# Design review of a minibinder against a Wzt C-terminal domain

The starting design was a 68-residue minibinder that met its target, a Wzt C-terminal domain-containing protein from Nostocales, mainly through strands 1, 5 and 6. All structures and binding effects described here were predicted by computation, not measured.

Target sequence: MVEVDGIQFETVVSERVLPIPEAKRSVFTPVQLGIRITNNTETSFHFSSNFYSMFPELIVPDGQVMQTGIHCERLNRPMESDFFLVLPEKALTFSCNAFLFWIQNPKKKRDRQLTLNIPFPYEDIYVFRPLYPGTYQFRFKYRYSREGIGDLSRWIEPTVLQRIVENLWTGEVLTPLVDIQLVQS

Starting binder sequence: ERVRAEIEVKKLSDDRFRLDIDLEGKKIKVEMTSEEKEKIVKTKVKGKKYVIKLVNNDGSFAFLLYED

Predicted starting complex, target first:
């Protein structure tokens, strides 16, 4: 775990060894990927659970951070319901139901790419492809900046926004790396 | 409301990125540097006006998609 000024951040991974599924429609390997934030202070803080404050990072076996795709199926914007108040000695756990599966390579009809999709609420999906057997490392970057607060006024009623901002945790942290092994099955 | 969008990020160099956007079949290419924290793309598809706000967090990207 990583702790910043009494706020503890953890990487939640349900399965650390993922069997590579058959390259077959609707066949996938599930895994829950998430973040746990624990407030060890005497002050309450708001945290955001949306995809533009929580950035999944996958590190390939050669040590480089993998570039991502982003897919969505609906309009998105910041909402009051994205912010959670975490009281002293309480925790927030946010978990995504991710899945490992094969997708058709758009450039080569018979070629398939092993892919990890990490869906967030409102059908926003982070996409990591192509993947190969091996050991990867996974974490989240959690970030909320003072500049990001300005965007909220466009969507959130002023009295509600003031309440959120009063206790909004701002900063940037990388959650601990967790090894995830993709294995031939 | 259902609106399909896909963004693929290509790292051109340590300091430059290209974002290939497909919004409801319309293809848009945008470049961002590491110094650009945000970029707004306004476009019209099938009679509707959309705003895509691209957010760059040190090479980690997200976006907001809303109707103009």
């Amino acid at each position: 775990m990583v702790e910043v000024d009494g706020i503890q951040f953890e990487t939640v991974v349900s399965e650390r060894v993922l069997p590579i599924p058959e390259a077959k429609r609707s066949v996938f390997t599930p895994v829950q990927l998430g973040i746990r934030i624990t407030n060890n202070t005497e002050t309450s803080f708001h945290f955001s659970s949306n995809f533009y404050s929580m950035f999944p990072e996958l590190i390939v076996p050669d040590g480089q951070v993998m570039q991502t795709g982003i897919h969505c199926e609906r309009l998105n914007r910041p909402m009051e319901s994205d912010f959670f108040l975490v009281l002293p000695e309480k925790a927030l756990t946010f978990s995504c139901n991710a899945f490992l599966f094969w997708i058709q390579n758009p450039k080569k009809k018979r070629d398939r790419q092993l892919t990890l999709n990490i869906p967030f609420p409102y059908e926003d999906i982070y996409v990591f492809r192509p993947l190969y057997p091996g050991t990867y490392q996974f974490r989240f970057k959690y970030r909320y900046s003072r500049e990001g607060i300005g965007d909220l006024s466009r969507w959130i009623e002023p009295t509600v926004l003031q309440r959120i901002v009063e206790n909004l945790w701002t900063g940037e942290v990388l959650t601990p790396l967790v090894d995830i092994q993709l294995v031939q099955s | 409301e259902r609106v399909r969008a896909e963004i693929e990020v290509k790292k051109l160099s340590d300091d430059r990125f290209r974002l290939d956007i497909d919004l409801e079949g319309k293809k848009i290419k945008v470049e961002m540097t590491s110094e650009e924290k945000e970029k707004i793309v306004k476009t019209k598809v099938k009679g509707k006006k959309y705003v895509i706000k691209l957010v760059n967090n040190d090479g980690s990207f997200a976006f907001l998609l809303y109707e103009d």

The binder's N-terminal loop and strand 1 made backbone hydrogen bonds along the target segment from Ile70 to Arg74. Strand 6 bonded to the backbone of target Asn76 and laid side chains against target Phe51, Tyr52, Phe55, Ile70 and Leu75. Strand 5 and the following loop faced the target's charged Lys141, Arg143, Asp151 and Glu172.

Each variant was compared with the parent sequence, meaning the best design up to that point. Replacements always refer to the binder.

## Strands 1 and 6 and their surroundings

Lys11Arg with Ala62Met left computed binding about the same. On strand 1, arginine only grazed target Gln67, where lysine had rested. On strand 6, methionine met the same target rings as alanine (Phe51, Tyr52 and Phe55), so the extra hydrophobic bulk found no new partner. Neither replacement was kept.

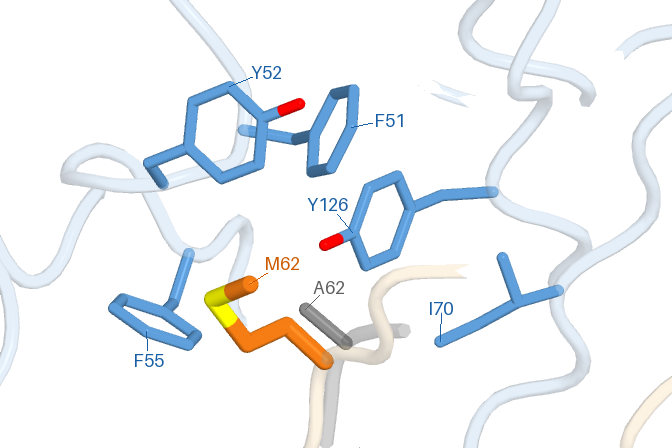
Ala62Met beside target Phe51, Tyr52 and Phe55, with the old side chain gray, the new one orange and target residues blue. Here and below, any dashes link polar atoms that lie close in one sampled model; the text counts only contacts that most of the models share.

Glu6Gln and Glu8Gln, both on strand 1, made no appreciable difference in silico. Residue 6 still lay against target His71, while residue 8 exchanged a salt bridge with target Arg129 for a hydrogen bond to the backbone of target Thr68. These negative charges appeared dispensable, and the parent sequence stayed.

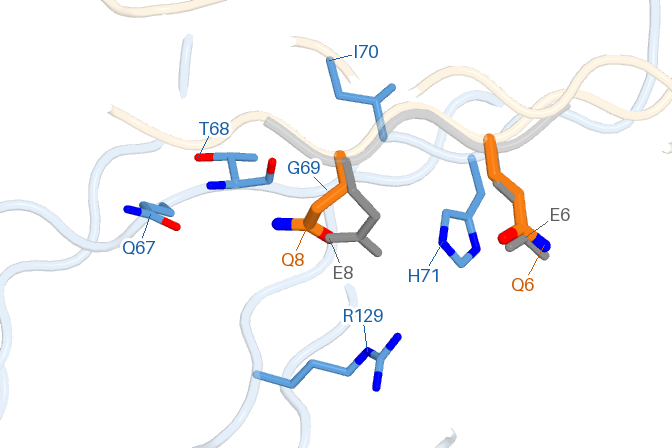
Glu6Gln and Glu8Gln with target Thr68, His71 and Arg129.

The strand 6 pair Ser60Tyr and Tyr66His came out behind in the prediction. Tyr60 preserved the hydrogen bond to target Glu57 and also pressed against target Lys141, whose bonding to binder Asn57 shifted. His66 kept tyrosine's contact with target Trp155 but lost target Arg154. Either crowding at 60 or the smaller ring at 66 could have been responsible.

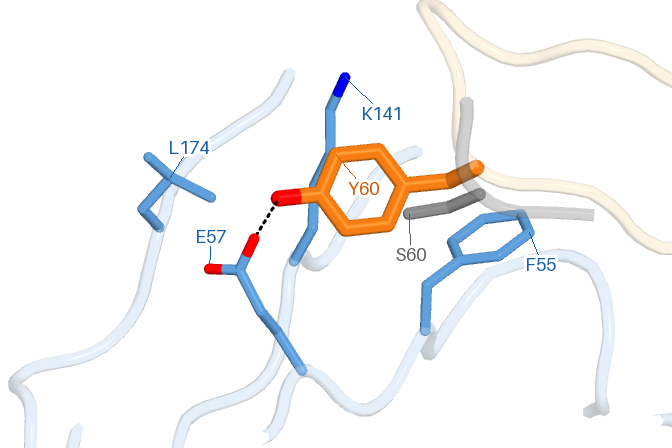
Ser60Tyr among target Phe55, Glu57 and Lys141.

With Ile7Ala and Leu65Arg, the design was far less likely to bind, by the model. Binder Ile7 and Leu65 had made backbone hydrogen bonds to target Ile70 and Asn76, respectively, and Leu65 had covered target Leu75. The variant could not be placed reliably. Lost hydrophobic bulk on strand 1 or a charge beside Leu75 may have undermined the backbone pairing.

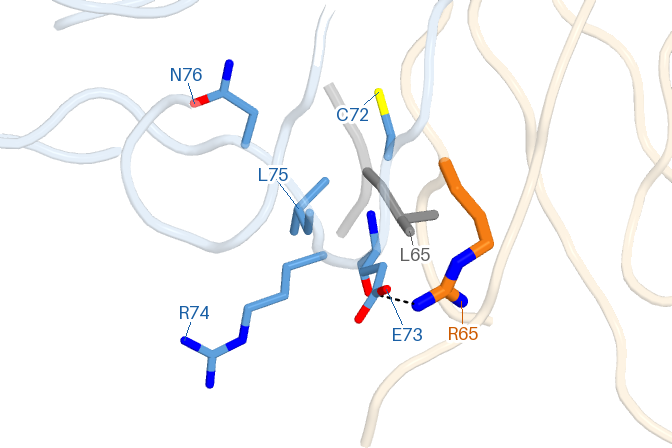
Leu65Arg near target Arg74, Leu75 and Asn76.

Predicted affinity held level with Glu6Leu and Asn56Gln, which were not retained. Leucine leaned on target His71 as glutamate had. On strand 5, where Asn56 had lacked a steady partner, the longer glutamine just reached target Arg143, apparently too lightly to matter.

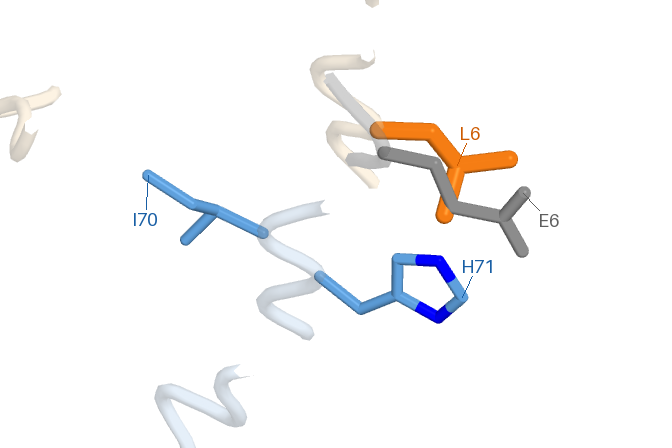
Glu6Leu next to target Ile70 and His71.

The variant carrying Arg4Leu and Lys10Arg underperformed in silico. In the N-terminal loop, leucine could not reproduce the salt bridge to target Glu73, although it gained a backbone hydrogen bond with target Cys72. Binder Val3 lost its backbone bonds, and binder Arg2 its bridge to target Glu123. Since Arg10 merely brushed target Gln67, the disturbed loop seemed the likelier cause.

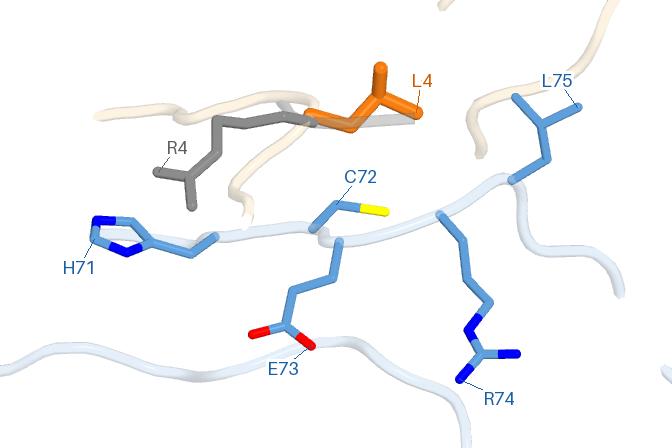
Arg4Leu along target Cys72, Glu73 and Arg74.

Combining Lys11Arg with Tyr66Ser produced roughly a tie in the prediction, leaving the parent sequence in place. Arg11 again made little contact with target Gln67. Serine gave up tyrosine's packing against target Arg154 and Trp155 for only glancing contacts, which suggested that the ring at 66 was not essential.

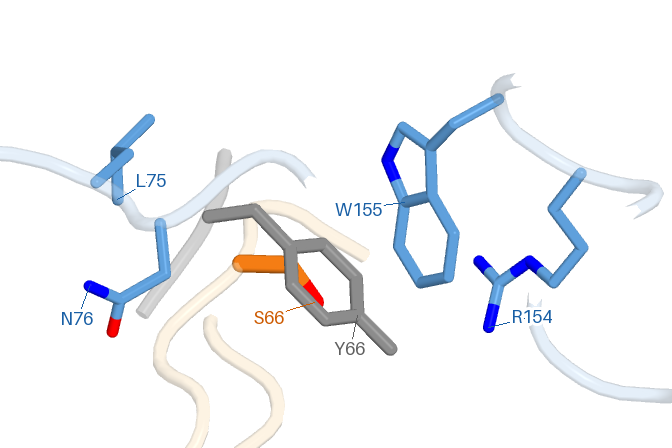
Tyr66Ser with target Leu75, Asn76, Arg154 and Trp155.

Computed binding went down sharply with Ala5Tyr and Leu64Val. Ala5 had paired with the backbone of target Cys72, and Leu64 had lain against target Tyr52 and Pro78. No dependable model of the new complex emerged. Tyrosine may have been too large for the strand junction, or the shorter, branched valine may have fitted poorly.

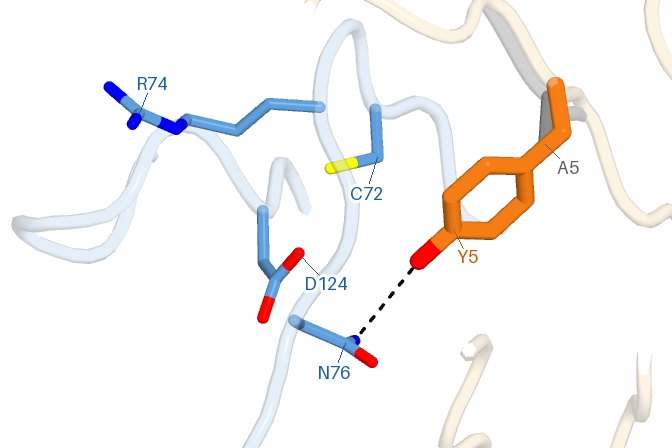
Ala5Tyr near target Cys72, Arg74 and Asn76.

Ile7Leu with Val9Ala was about as likely to bind as the parent sequence, by the model, and was set aside. Leucine kept the backbone bond to target Ile70 and added packing against it, while binder Lys11 slipped off target Gln67. Residue 9 stayed at the fringe of target Gln67 and Thr68.

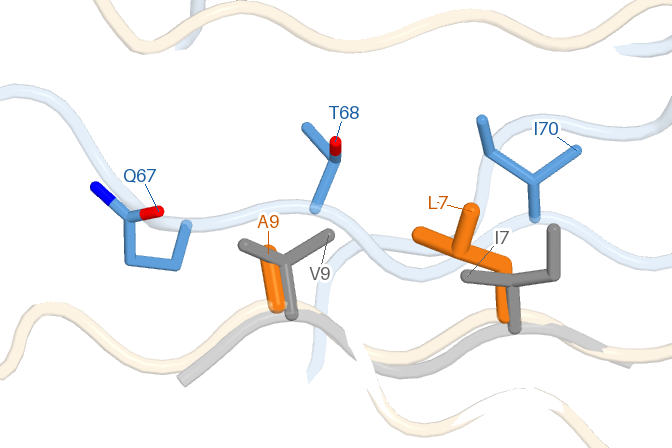
Ile7Leu and Val9Ala opposite target Gln67, Thr68 and Ile70.

## The region around target Asp151 and the neighboring strand 6 contacts

Glu38Tyr and Leu65Tyr gave a much lower predicted affinity. Glu38, on strand 4, had sat near the like charge of target Asp151, but any relief from removing it was outweighed. The variant had no well-defined position on the target, so a poor fit of Tyr65 beside target Leu75 remained only an inference.

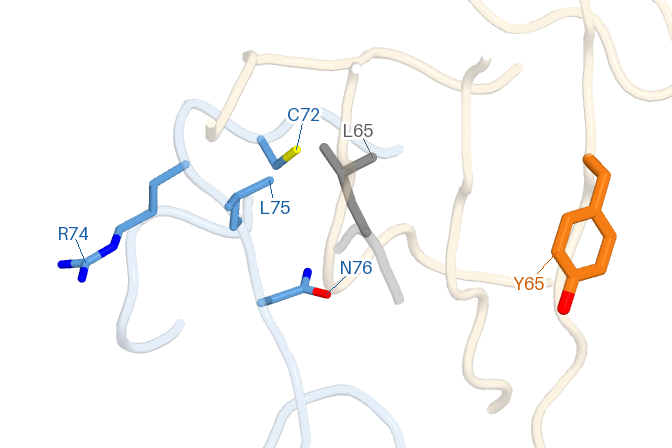
Leu65Tyr, laid onto the parent's pose, near target Leu75 and Asn76.

Lys53His together with Leu65Ser fell far behind in the prediction. The pair removed both the strand 5 lysine that had bridged to target Asp151 and the hydrophobic partner of target Leu75. Histidine is mostly uncharged and serine small and polar, so neither was an obvious substitute, though the complex was too uncertain to show new contacts.

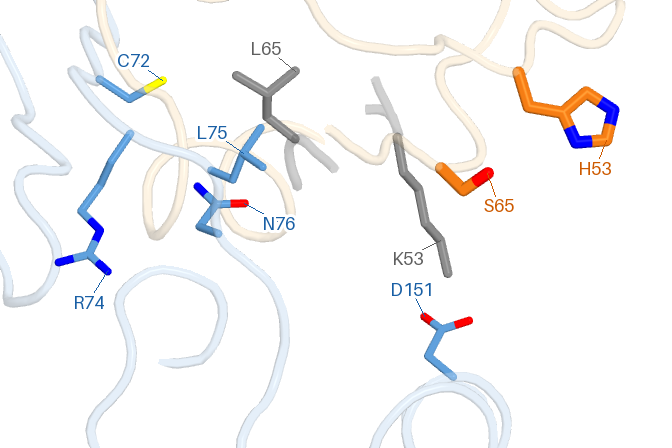
Lys53His and Leu65Ser, laid onto the parent's pose, with target Leu75, Asn76 and Asp151.

Val55Lys with Ala62Asn outperformed the parent sequence in silico, and both were carried forward. Valine had made no lasting target contact, whereas lysine formed a salt bridge with target Asp151. Asn62 stayed against target Phe51 and Phe55 and added hydrogen bonds to the Phe51 backbone and target Tyr126. Charge pairing and the use of polar groups within an aromatic patch were both plausible contributors.

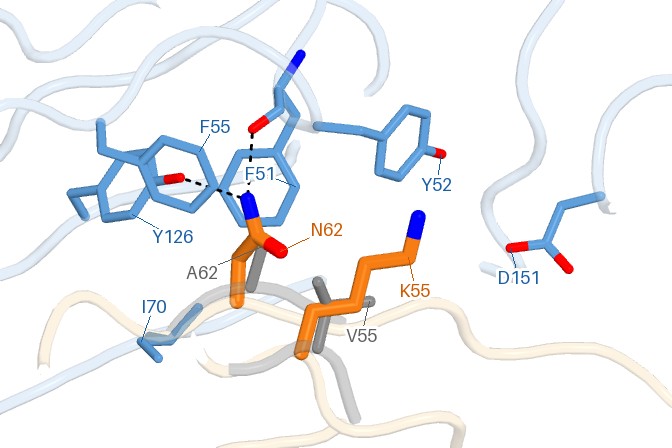
Val55Lys and Ala62Asn with target Phe51, Phe55, Tyr126 and Asp151.

## The charged patches and the target's Ile70 strand

With Glu6Asp and Asp58Ser, computed binding went up, and this variant became the parent sequence. The shorter Asp6 added a hydrogen bond to its contact with target His71. In the loop before strand 6, Asp58 had faced the like charge of target Glu172. Serine instead hydrogen-bonded to target Glu172 and Arg143, and through its backbone to target Lys141. Relieved repulsion probably helped, but the replacements were not tested separately.

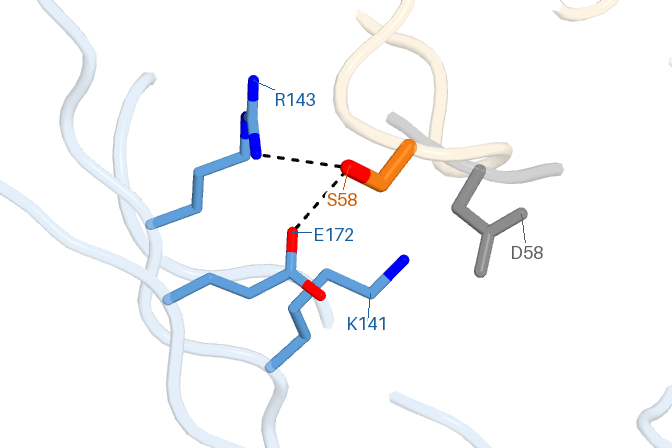
Asp58Ser among target Lys141, Arg143 and Glu172.

Lys53Thr and Phe63Glu made binding far less likely, by the model. Threonine could not supply lysine's salt bridge to target Asp151, and glutamate put a charge where a ring had covered target Ile70 and Cys72. Either loss might explain why no trustworthy bound arrangement was found.

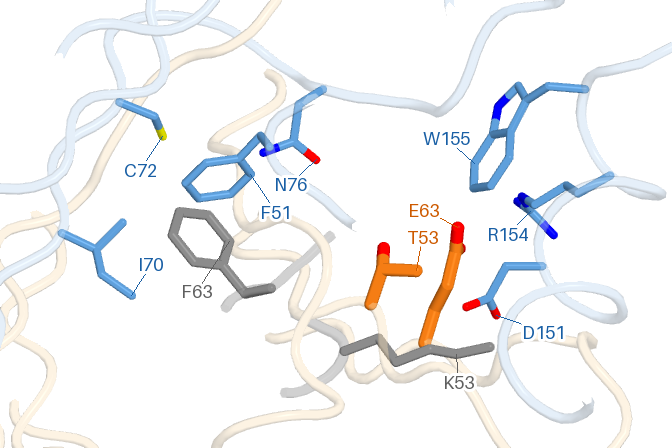
Lys53Thr and Phe63Glu, laid onto the parent's pose, with target Ile70, Cys72 and Asp151.

Predicted affinity was higher with Ile7Met and Val9Thr, so both entered the parent sequence. Methionine held the backbone bond to target Ile70 and also packed against it, while Thr9, like valine, only skimmed target Gln67 and Thr68. Farther off, the backbone of binder Glu67 gained a bond to target Arg154. Leucine at 7 had also added packing without an evident benefit, so the contacts did not fully explain the gain.

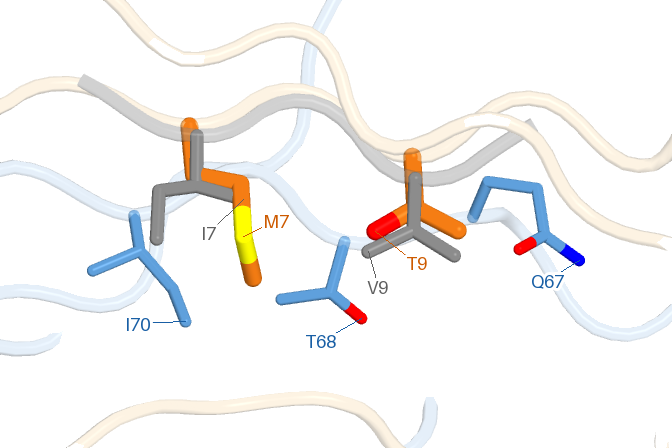
Ile7Met and Val9Thr opposite target Gln67, Thr68 and Ile70.

## The target's Leu75 loop and aromatic patch

Leu64Ser plus Leu65Gln underperformed in silico. Ser64 still touched target Tyr52 but no longer reached target Pro78 or Asp151. Gln65 stayed against target Leu75, kept the bonds to target Asn76 and added one to the backbone of target Arg74. That bond apparently did not make up for exchanging the leucines for polar residues.

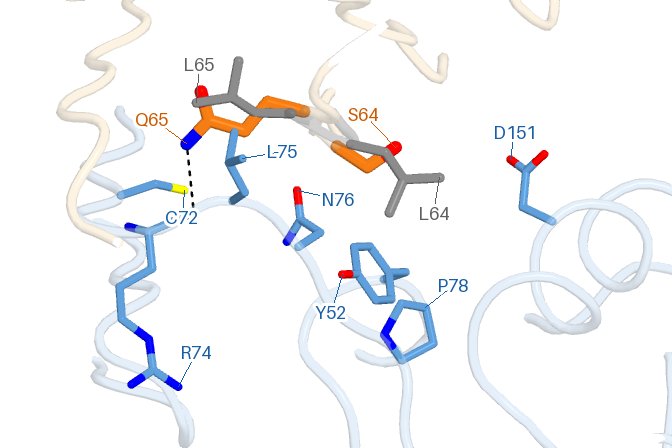
Leu64Ser and Leu65Gln with target Tyr52, Leu75, Asn76 and Pro78.

Arg2Phe and Val3Arg lowered computed binding. Phenylalanine settled against target Arg74 at the cost of the salt bridge to target Glu123. Arg3 still contacted target Leu75 and Glu73 but lost the backbone bond to target Arg74. As in the Arg4Leu variant, new packing seemed a poor exchange for this loop's polar contacts.

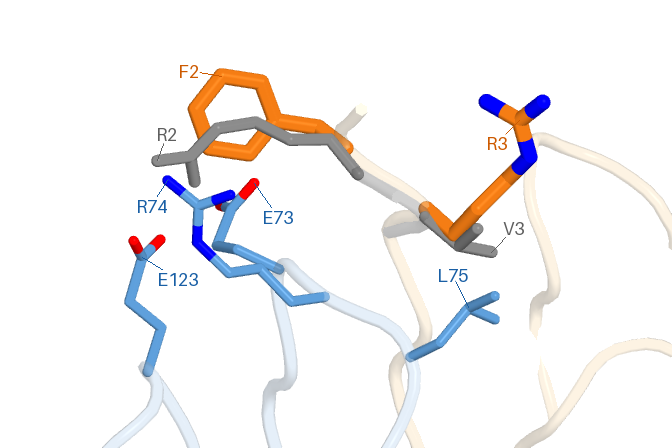
Arg2Phe and Val3Arg near target Glu73, Arg74, Leu75 and Glu123.

Thr9Val and Asn62Ala, each restoring a starting residue, came out behind in the prediction. Valine sat more closely against target Gln67, but alanine lost both the packing and the hydrogen bond with target Phe51, keeping only target Phe55. This supported a role for Asn62 without excluding one for Thr9.

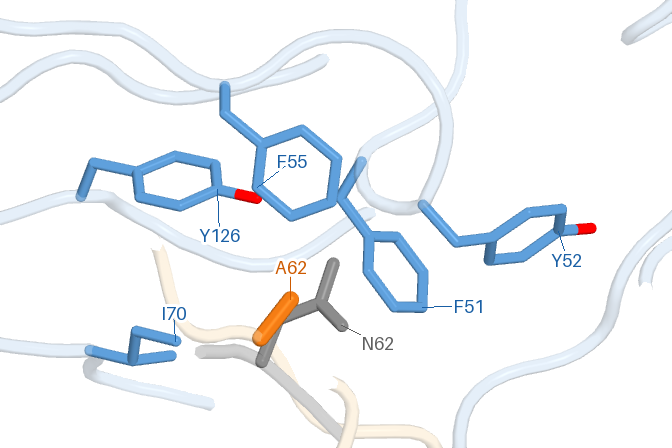
Asn62Ala beside target Phe51, Phe55 and Tyr126.

## The whole interface

The best design carried Glu6Asp, Ile7Met, Val9Thr, Val55Lys, Asp58Ser and Ala62Asn. It far outperformed the starting design in silico, and its interface was modelled with confidence.

Final binder sequence: ERVRADMETKKLSDDRFRLDIDLEGKKIKVEMTSEEKEKIVKTKVKGKKYVIKLKNNSGSFNFLLYED

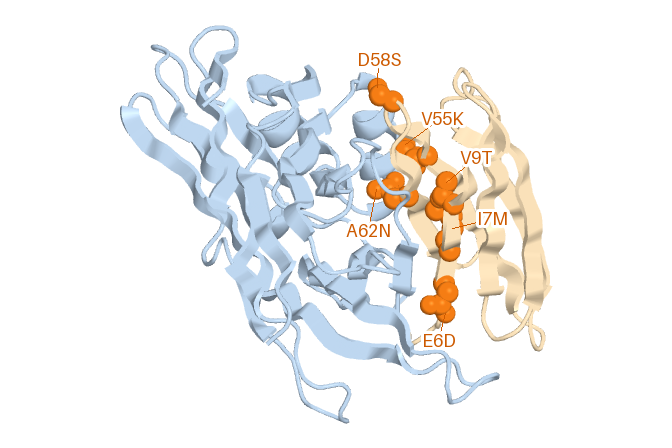
The final complex, with the target pale blue, the binder pale orange and side chains that differ from the start as orange spheres.

The predictions favored a binder that kept its backbone bonds along target Ile70 to Asn76 and backed them with hydrophobic side chains: Met7 and Phe63 against target Ile70, Leu64 against target Tyr52 and Pro78, and Leu65 against target Leu75. Every variant that altered binder position 63, 64 or 65 fared worse, although each carried a second replacement.

Around that core, the predictions favored matched polar groups. These were binder Lys53 and Lys55 facing target Asp151, a small neutral Ser58 beside target Glu172, an amide at 62 reaching the backbone of target Phe51, Asp6 at target His71 and Arg2 at target Glu123. The retained replacements arrived in pairs, so their individual shares remained uncertain. Binder positions 8, 11 and 66 appeared more forgiving.

The predictions argued against bulky rings at binder positions 5 and 60, charged or polar residues at 63 to 65, tyrosine at 65, the removal of Lys53, and hydrophobic residues in place of the N-terminal arginines.